User: The target is a DUF952 domain-containing protein from Alphaproteobacteria: MITKLIYKIFTHEEWKNFQRKNFFFNSLDAESGFVHLSTKKQVEGTIKKYFFDQSILVLVSFKLADLKKNLKWEISRDGNLFPHFYGTLDIKKVYNFKIIRQSL

My starting antibody Fv: VH: EVQLVESGGGLVQPGGSLRLSCAASGFTFDAYILNWVRQAPGKGLEWVSYIYIIAEVTYYADSVKGRFTISRDNAKNSLYLQMNSLRAEDTAVYYCARRKRYPPRGGKVKVTEYWGQGTLVTVSS VL: DIVMTQSPLSLPVTPGEPASISCRSSQSLYYYDGDQALDWYLQKPGQSPQLLIYLASDRYSGVPDRFSGSGSGTDFTLKISRVEAEDVGVYYCMQKFNGRTFGQGTRLEIK

This is the structural model for those sequences.
């Protein structure tokens, strides 16, 4: 059985806050009213384009099945479909995480 | 018609407390992020706090953390700012503001934003 | 925290001439969806602030097209192609990438 995953890219500070508060929003998510997520294929490009100035990131995965009822696929400003989660992420639903260290 | 009306401002001594209210009408109150922004007389704008639409998620500027508490009552269509341990530097006109960002649907992101008229808080001996 | 720096802080302008206001952030304001978390506000004398430009370059509803905004992640510019008397006031940039921070303000006055 293949488990389909969906990803959230956290800054180090955001990851620490998520672990403490048991739910997650950052400024963009709060402003938007939904959590911005990424597919596996979108992760590397997103990090390179928008997170290049972060020395530490945490890539967190969730089971697609756990999020699907509140997940909408919506076109970004540049025409690509991105997964948007209309709810709050739950630390108990974290499938796996990976620390990414970047040379600045 | 969207309206935001602040109230509760006035004169208070240092160390005192005030509670500001922002009464909202003309929109579905619980669908919007709500903000307090202040402006000291003759000075620039300073963001104070905002409260999110889902679960009482709140954020504060460092200058007010631990002293101010933002809250909302969706049944009364009201936003509140409880201000404790007031200082002279808290003297300002306090605005409430409502903002919503909509996801792009094959085009530009749409934003809507409205401000109240402000209420004056003066902290002086 | 993200520091926002505006220049100039005072901008006397002859009516009909162009005006340009700069805003710099201490870090990139790009959201990962390609938008830039930078807004411009105008506060006219005696009024509440009003949104002019959002996401660095998009005009808010009802804002004349003589106003334009641009940005490169850390350096942002508001331009007025022909200043009119009604444009008098204080202009603020505001970042929304992490928390919210206003610039110091730029006072635009007619010479």
């Amino acid at each position: 059985m293949i488990t389909k995953l969906i990803y959230k890219i956290f800054t180090h500070e955001e990851w620490k806050n998520f672990q403490r508060k048991n739910f997650f929003f950052n400024s963009l998510d709060a402003e938007s009213g939904f959590v911005h997520l990424s597919t596996k294929k979108q992760v590397e490009g997103t990090i390179k384009k928008y997170f290049f100035d972060q020395s530490i990131l945490v890539l967190v995965s969730f089971k697609l099945a756990d999020l699907k009822k509140n997940l909408k696929w919506e076109i970004s400003r540049d025409g690509n479909l991105f997964p948007h989660f209309y709810g709050t992420l739950d630390i108990k639903k974290v499938y796996n995480f990976k620390i990414i260290r970047q040379s600045l | 018609e969207v309206q935001l009306v602040e109230s509760g401002g006035g004169l208070v001594q240092p160390g005192g407390s005030l509670r500001l209210s922002c009464a909202a009408s003309g929109f579905t109150f619980d669908a919007y992020i709500l903000n307090w922004v202040r402006q000291a007389p003759g000075k620039g704008l300073e963001w104070v706090s905002y409260i999110y639409i889902i679960a009482e998620v709140t954020y504060y500027a460092d200058s007010v953390k631990g002293r101010f508490t933002i809250s909302r009552d969706n049944a009364k269509n009201s936003l509140y700012l409880q201000m404790n341990s007031l200082r002279a530097e808290d003297t300002a006109v306090y605005y409430c503001a409502r903002r919503k960002r909509y996801p792009p649907r094959g085009g530009k992101v749409k934003v809507t934003e409205y401000w109240g008229q402000g209420t004056l808080v003066t902290v002086s001996s | 925290d993200i520091v926002m720096t505006q220049s100039p802080l005072s901008l006397p302008v002859t009516p009909g001439e162009p005006a340009s206001i700069s805003c710099r952030s201490s870090q990139s304001l790009y959201y990962y969806d390609g938008d830039q978390a930078l807004d411009w506000y105008l506060q006219k004398p005696g009024q509440s602030p009003q949104l002019l430009i959002y996401l660095a370059s998009d005009r808010y509803s009802g804002v004349p097209d003589r106003f334009s905004g641009s940005g490169s992640g850390t350096d942002f510019t508001l331009k007025i192609s022909r200043v009119e008397a009604e444009d008098v006031g204080v202009y603020y940039c505001m970042q929304k990438f992490n928390g919210r921070t206003f610039g110091q303000g730029t006072r635009l006055e007619i010479k």

Where does it sit?

Reply: The structures and binding effects here are all computed, not measured. Numbering runs sequentially along each chain; antibody residues carry VH or VL, and the rest are the target's. Both chains meet a helical stretch bearing Leu28, Ala30 and Glu31. VH also reaches Phe25 and the strand residue Glu74, while VL reaches His36, Tyr50 and the loop residue Arg77. Each step is compared with the working design, the best so far.

User: The first step combines VH Tyr52 to Lys, VH Pro103 to Trp and VL Arg100 to Ser. The tyrosine rests on Phe25, Ala30 and Gly33, the proline meets Phe34 and Glu74, and the arginine pairs with Glu31. Would ordering this give me a better binder?

Reply: No, a worse one is predicted, with no reliable placement on the target. Losing a ring and a salt bridge could both hurt, but their effects can't be separated. The start remains the working design.

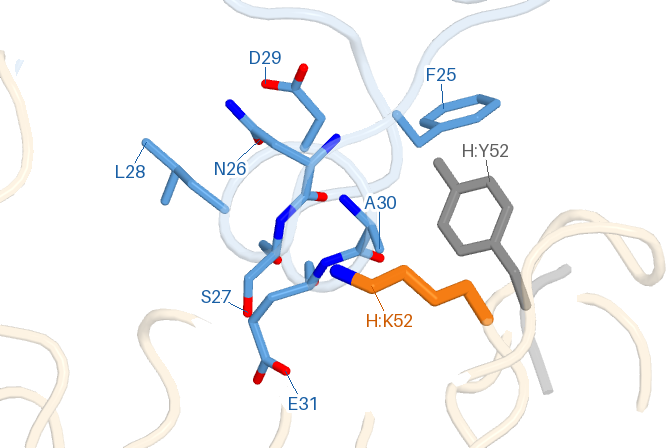
VH Tyr52 to Lys, overlaid on the earlier pose near Phe25 and Ala30, with the old side chain gray, the new orange and target residues blue. Each close-up shows one of several predicted models, with close polar atoms joined by dashes; some don't hold up in repeat predictions, and the text doesn't count them.

User: Is VH Tyr52 to Lys alone, replacing that ring in CDR-H2, a weaker or stronger partner?

Reply: Weaker, the prediction suggests, and its pose is uncertain. The patch around Phe25 and Ala30 probably suits a broad ring better than a flexible, charged chain. The tyrosine stays.

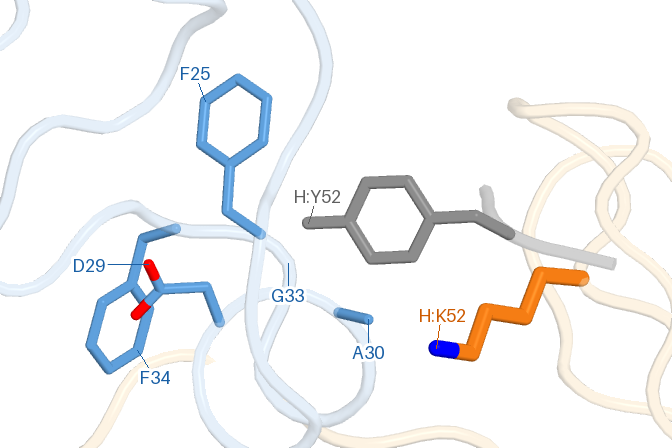
VH Tyr52 to Lys, with Phe25, Ala30 and Gly33.

User: Take VH Ile33 to Glu, VH Tyr52 to Val and VL Asp35 to Gly. The isoleucine touches Ala30 and Glu31, the tyrosine covers Phe25, and the aspartate pairs with Arg77. Is that an upgrade?

Reply: No, a predicted downgrade, so it is dropped. No dependable pose emerges. An acid beside Glu31, a smaller cover for Phe25 and a missing salt bridge are all plausible causes.

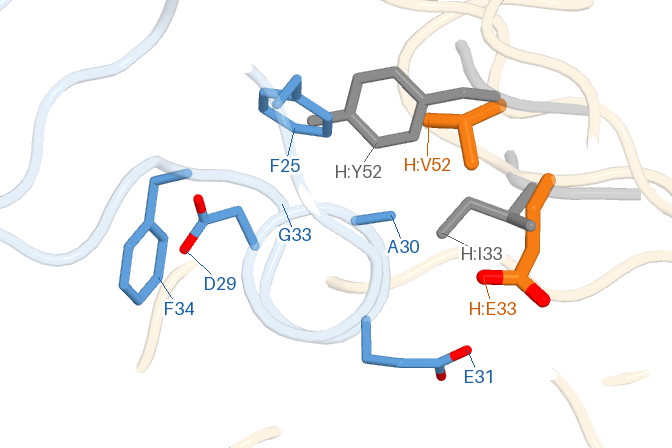
VH Tyr52 to Val and VH Ile33 to Glu, with Phe25, Ala30 and Glu31.

User: VL Gly34 hydrogen-bonds to Tyr50 through its backbone, VL Asp58 pairs with Arg77, and VL Phe97 grazes Ser27. Predict the outcome of VL Gly34 to Arg, VL Asp58 to Ile and VL Phe97 to Ser.

Reply: Complex formation is predicted to be disfavoured, and none is kept. The pose is unresolved, but arginine might strain a turn suited to glycine, and isoleucine cannot balance Arg77.

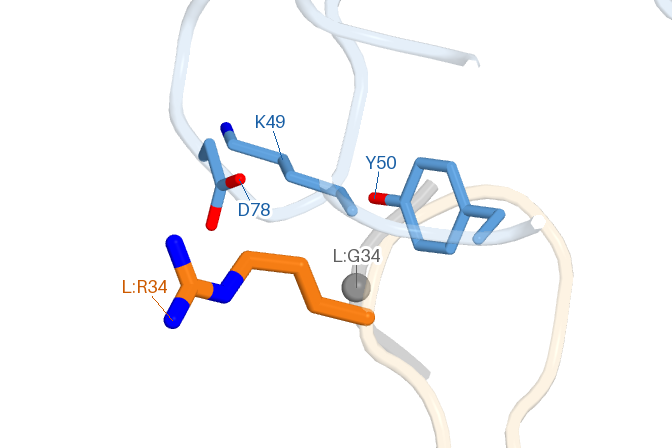
VL Gly34 to Arg, with Lys49, Tyr50 and Asp78.

User: VL Ser28, in CDR-L1, has no steady target contact. Would VL Ser28 to Asp give me a better binder?

Reply: No, it is expected to bind worse, and it finds no settled position. The contacts don't explain this, though nearby Asp53 might repel an acid. The serine stays.

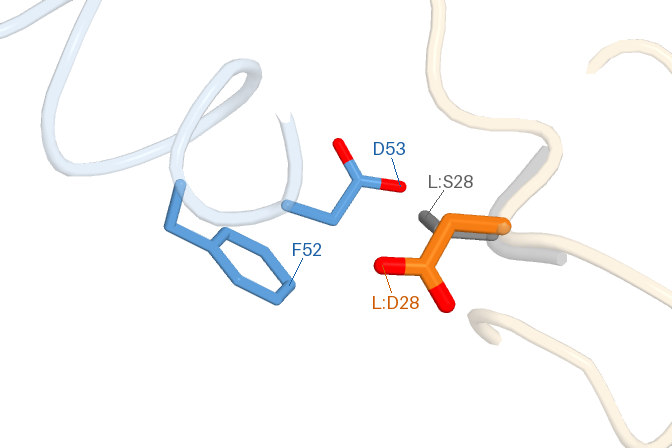
VL Ser28 to Asp, overlaid on the earlier pose beside Phe52 and Asp53.

User: Next are VH Tyr52 to Leu, VH Pro103 to Arg and VL Tyr31 to Asn, at residues touching Phe25, Glu74 and Leu28 respectively. Weaker or stronger?

Reply: Weaker in the prediction, with no trustworthy pose, so the start stands. Losing VH Tyr52 is again a suspect, which leaves the other mutations unjudged.

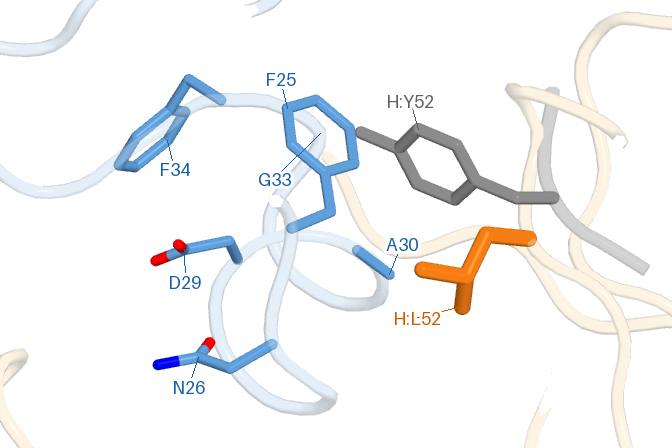
VH Tyr52 to Leu, with Phe25, Ala30 and Gly33.

User: VL Tyr32 lies against Leu28, His36, Thr46, Tyr50 and Phe51, and hydrogen-bonds to the His36 backbone. Is VL Tyr32 to Gly an upgrade?

Reply: Yes, a predicted upgrade, and it becomes the working design. Glycine only skims that pocket, but VL Asp33 now meets His36, while VL Ser28 touches Phe52 and makes a backbone hydrogen bond to Asp53. The gain probably comes from CDR-L1 resettling, so it need not mean the pocket dislikes rings.

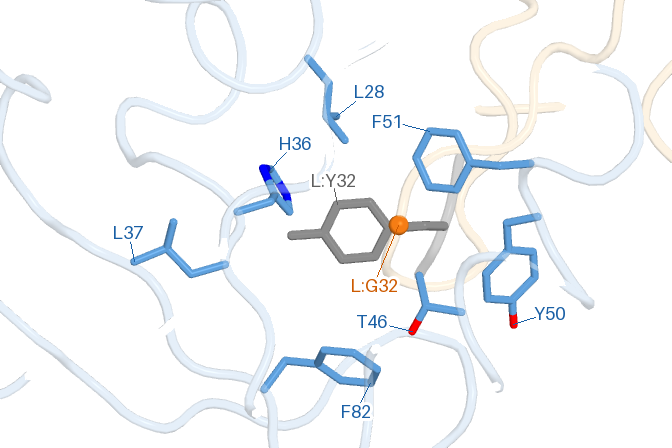
VL Tyr32 to Gly, with Leu28, His36, Tyr50 and Phe51.

User: Predict the outcome of VH Ile33 to Thr, VH Gly107 to Leu and VL Asp35 to Tyr. The isoleucine touches Glu31, the glycine brushes Ile75 to Arg77, and the aspartate pairs with Arg77.

Reply: Complex formation is predicted to be strongly disfavoured, and the set is discarded. No clear pose forms. Giving up the charge pair may matter, though so may added bulk in CDR-H3.

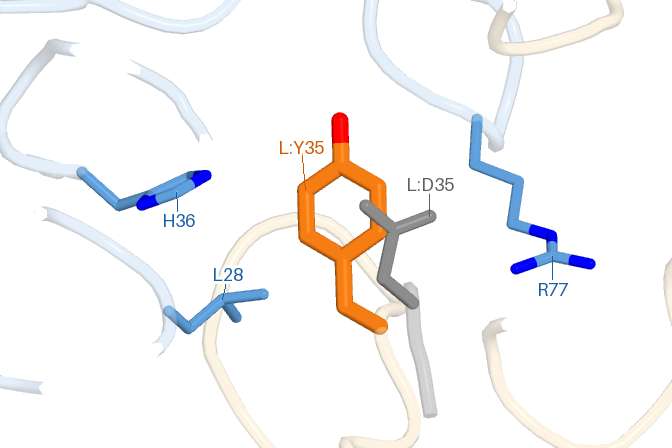
VL Asp35 to Tyr, with Leu28, His36 and Arg77.

User: VL Tyr30 leans on Tyr50 and Phe52. Would ordering VL Tyr30 to Gln get me a better binder?

Reply: No, a far worse one is predicted, with no convincing placement. Glutamine likely cannot replace a flat ring against these aromatic neighbours. The tyrosine is retained.

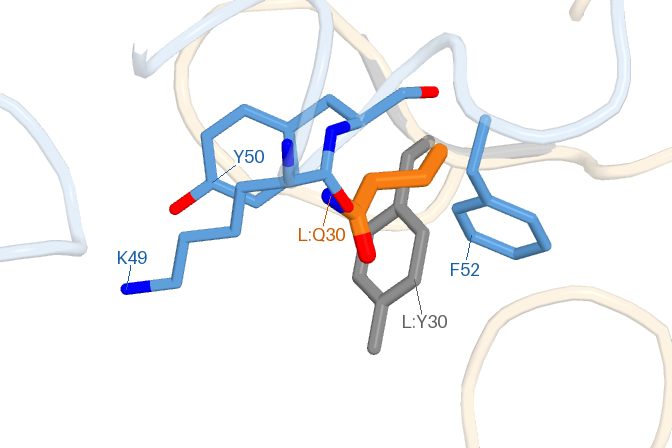
VL Tyr30 to Gln, overlaid on the earlier pose near Tyr50 and Phe52.

User: Consider VH Tyr52 to Leu, VH Ile54 to Val and VL Ser28 to Glu. The tyrosine covers Phe25 and Ala30, the isoleucine grazes Phe25 and Thr88, and the serine meets Phe52 and Asp53. Weaker or stronger?

Reply: Much weaker, by prediction, and not kept. The pose is uncertain. It removes the ring over Phe25 and puts an acid near Asp53, and either could be responsible.

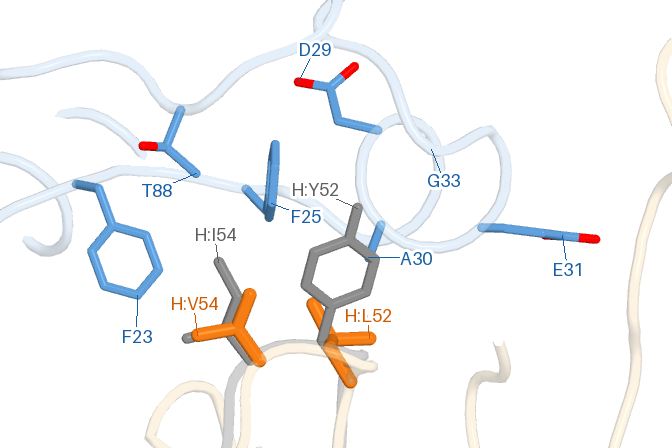
VH Tyr52 to Leu and VH Ile54 to Val, overlaid on the earlier pose near Phe25, Ala30 and Thr88.

User: Is VL Ser28 to Val, at that same contact with Phe52 and Asp53, an upgrade?

Reply: No, a large predicted downgrade without a reliable pose, so serine stays. Valine is neutral, so charge can't be the whole story here. Its branching may crowd the site or shift the backbone.

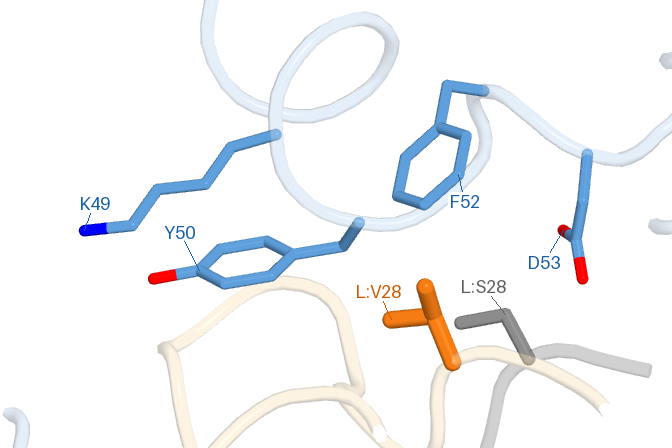
VL Ser28 to Val, with Tyr50, Phe52 and Asp53.

User: VL Asp58, in CDR-L2, forms a salt bridge with Arg77. Predict the outcome of VL Asp58 to Gln.

Reply: Complex formation is predicted to be heavily disfavoured, and the placement becomes doubtful. Glutamine is polar but uncharged, which suggests that Arg77 needs the negative charge itself. The aspartate remains.

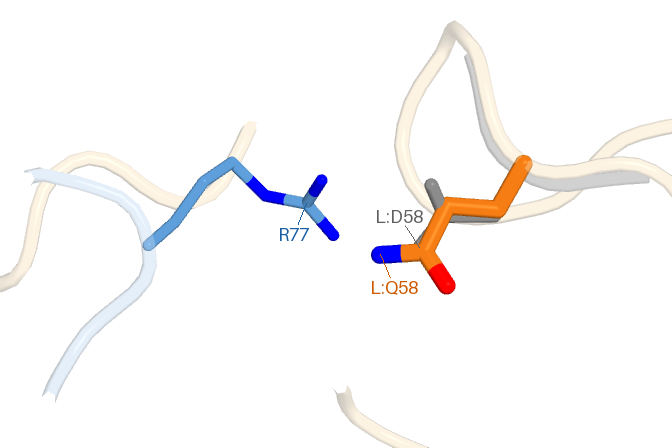
VL Asp58 to Gln, overlaid on the earlier pose beside Arg77.

User: VH Gly107 lightly touches Ile75, Ser76 and Arg77. Would VH Gly107 to Arg make a better binder?

Reply: No, a worse one is expected, so glycine stays. The arginine merely brushes Ile75, Ser76 and Gly79. It probably costs loop flexibility and brings positive charge near Arg77 for little return.

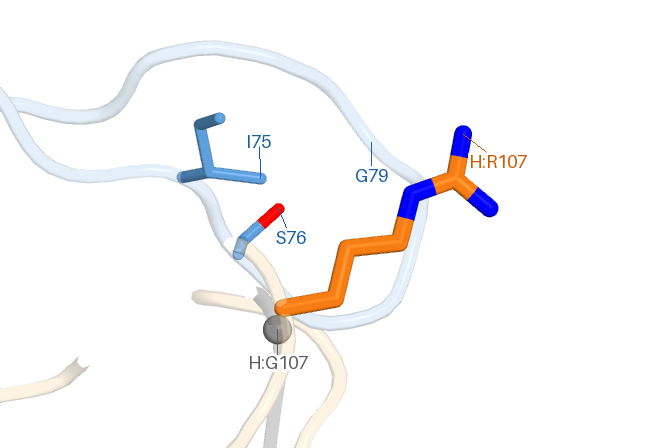
VH Gly107 to Arg, with Ile75, Ser76 and Gly79.

User: Back at the serine beside Phe52 and Asp53, is VL Ser28 to His a weaker or stronger partner?

Reply: Weaker, as modelled, with an unsettled pose, and it is set aside. Acidic, branched and ring-shaped replacements have all fared worse, so small size may be what suits this position.

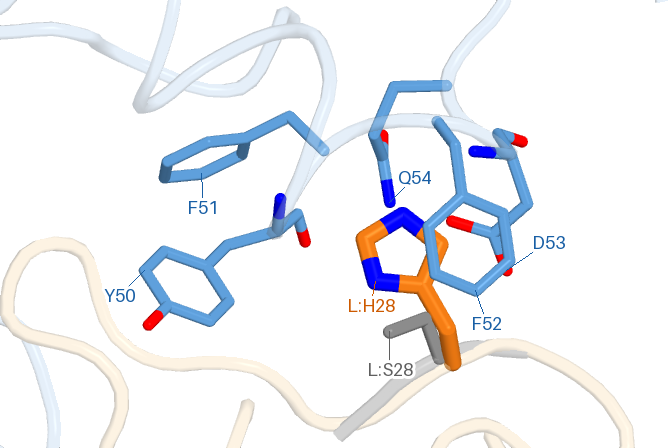
VL Ser28 to His, overlaid on the earlier pose near Phe52, Asp53 and Gln54.

User: VL Asp33 touches and hydrogen-bonds to His36. Is VL Asp33 to Glu an upgrade?

Reply: Yes, a predicted upgrade, and it joins the working design. Glutamate reaches Ser76, Phe82 and His84, hydrogen-bonds to His84, and links backbone to backbone with Arg77. The extra carbon probably supplies the reach. VH Tyr52 also gains a hydrogen bond to the Gly33 backbone, although VH Val57 leaves Phe23 and VH Arg99 loses its salt bridge with Glu31.

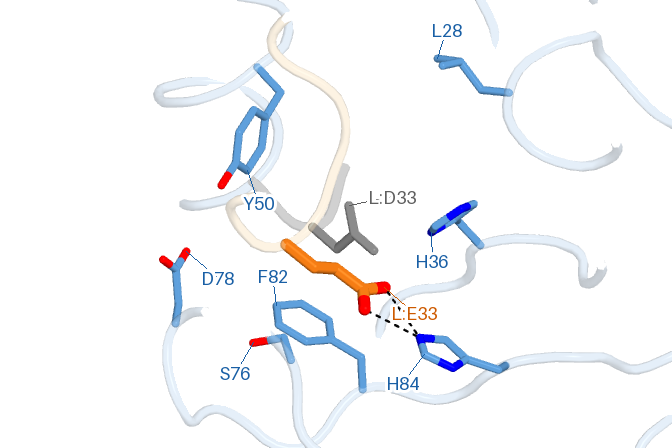
VL Asp33 to Glu, with His36, Ser76, Phe82 and His84.

User: VH Val57 touches Phe25, VL Tyr31 touches Leu28, and VL Gly32 grazes Tyr50. Predict the outcome of VH Val57 to Ile, VL Tyr31 to Asp and VL Gly32 to Tyr.

Reply: Complex formation is predicted to be favoured, and all three carry forward. The isoleucine and aspartate keep their predecessors' partners, while the restored tyrosine nestles among Leu28, His36, Tyr50 and Phe51. VL Glu33 loses Ser76 and its backbone bond to Arg77. The ring may fit better now that its neighbours have changed, but no single mutation can be credited.

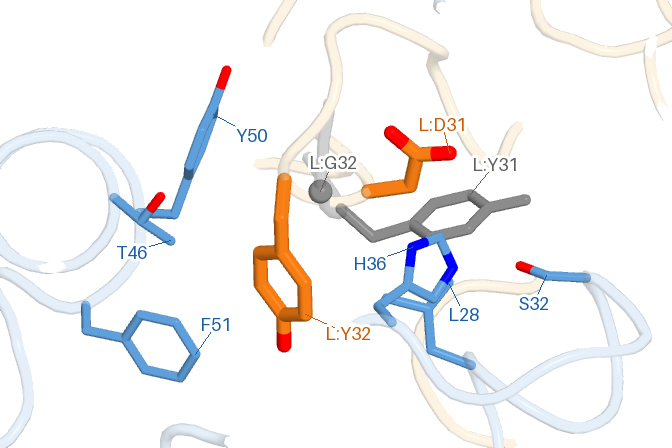
VL Gly32 to Tyr and VL Tyr31 to Asp, with Leu28, His36, Tyr50 and Phe51.

User: VH Pro103 skims Glu74 and Tyr86, VL Ala37 skims Leu28, and VL Phe97 rests on Leu28. Would ordering VH Pro103 to Arg, VL Ala37 to Tyr and VL Phe97 to Arg give me a better binder?

Reply: Yes, a better one is predicted, making this the working design. VH Arg103 forms a salt bridge with Glu74 and a hydrogen bond to the Ile75 backbone. VL Tyr37 covers Leu28 and Glu31, and VL Arg97 keeps the Leu28 contact. These gains plausibly outweigh lost hydrogen bonds from VH Tyr59 to Phe25 and VL Glu33 to His36, and VH Pro104 leaving Glu74. VH Arg103 also featured in an earlier losing set, so its own share is uncertain.

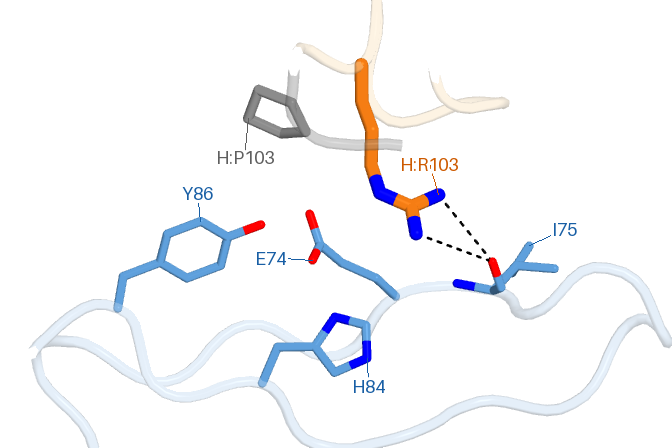
VH Pro103 to Arg, with Glu74, Ile75 and Tyr86.

User: Now VH Arg101 to Ser, VL Glu33 to Met and VL Asn98 to Leu. The arginine touches Ser32, the glutamate meets His36 and Phe82 and hydrogen-bonds to His84, and the asparagine grazes Ser27. Weaker or stronger?

Reply: Far weaker, the prediction says, with no dependable pose, so none is kept. Methionine lacks the carboxylate that bonds to His84, though the other mutations may contribute.

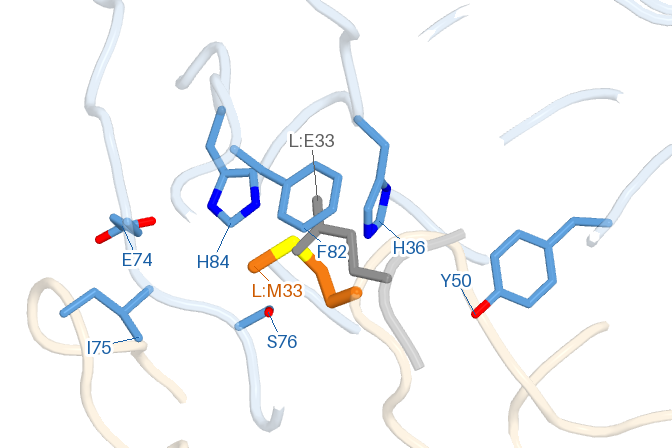
VL Glu33 to Met, overlaid on the earlier pose near His36, Phe82 and His84.

User: Which design is best overall?

Reply: The one from step 17, predicted to bind far better than the start, with a confidently modelled interface. It carries VH Ile57 and VH Arg103, plus VL Asp31, VL Glu33, VL Tyr37 and VL Arg97.

Its sequence: VH: EVQLVESGGGLVQPGGSLRLSCAASGFTFDAYILNWVRQAPGKGLEWVSYIYIIAEITYYADSVKGRFTISRDNAKNSLYLQMNSLRAEDTAVYYCARRKRYRPRGGKVKVTEYWGQGTLVTVSS VL: DIVMTQSPLSLPVTPGEPASISCRSSQSLYDYEGDQYLDWYLQKPGQSPQLLIYLASDRYSGVPDRFSGSGSGTDFTLKISRVEAEDVGVYYCMQKRNGRTFGQGTRLEIK

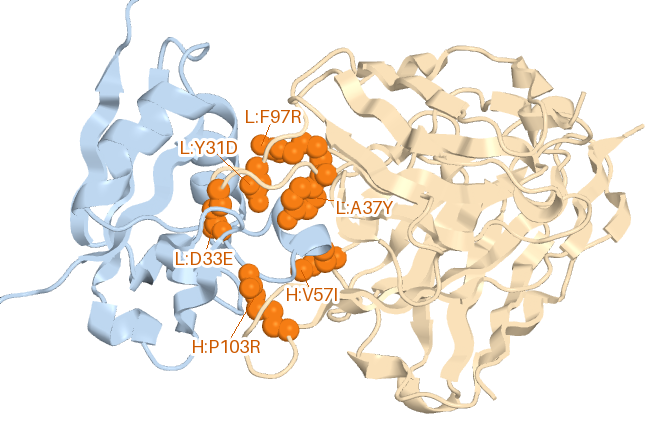
The final complex, with the target pale blue, the binder pale orange and side chains that differ from the start as orange spheres.

User: What does this target want from a binder?

Reply: The predictions favour aromatic rings on its nonpolar patches: VH Tyr52 over Phe25 and Ala30, and VL Tyr30 against Tyr50. VL Tyr32 and VL Tyr37 flank Leu28, though the former's value seems to depend on its neighbours.

They also favour matched polar partners: VL Asp58 and VL Asp35 for Arg77, VL Glu33 for His84, VL Arg100 for Glu31 and VH Arg103 for Glu74. Only VL Asp58 and VL Glu33 have support from single mutations.

They argue against replacing VH Tyr52 or VL Tyr30 with non-aromatic residues, neutralising VL Asp58, enlarging VL Ser28, or putting arginine in place of VH Gly107.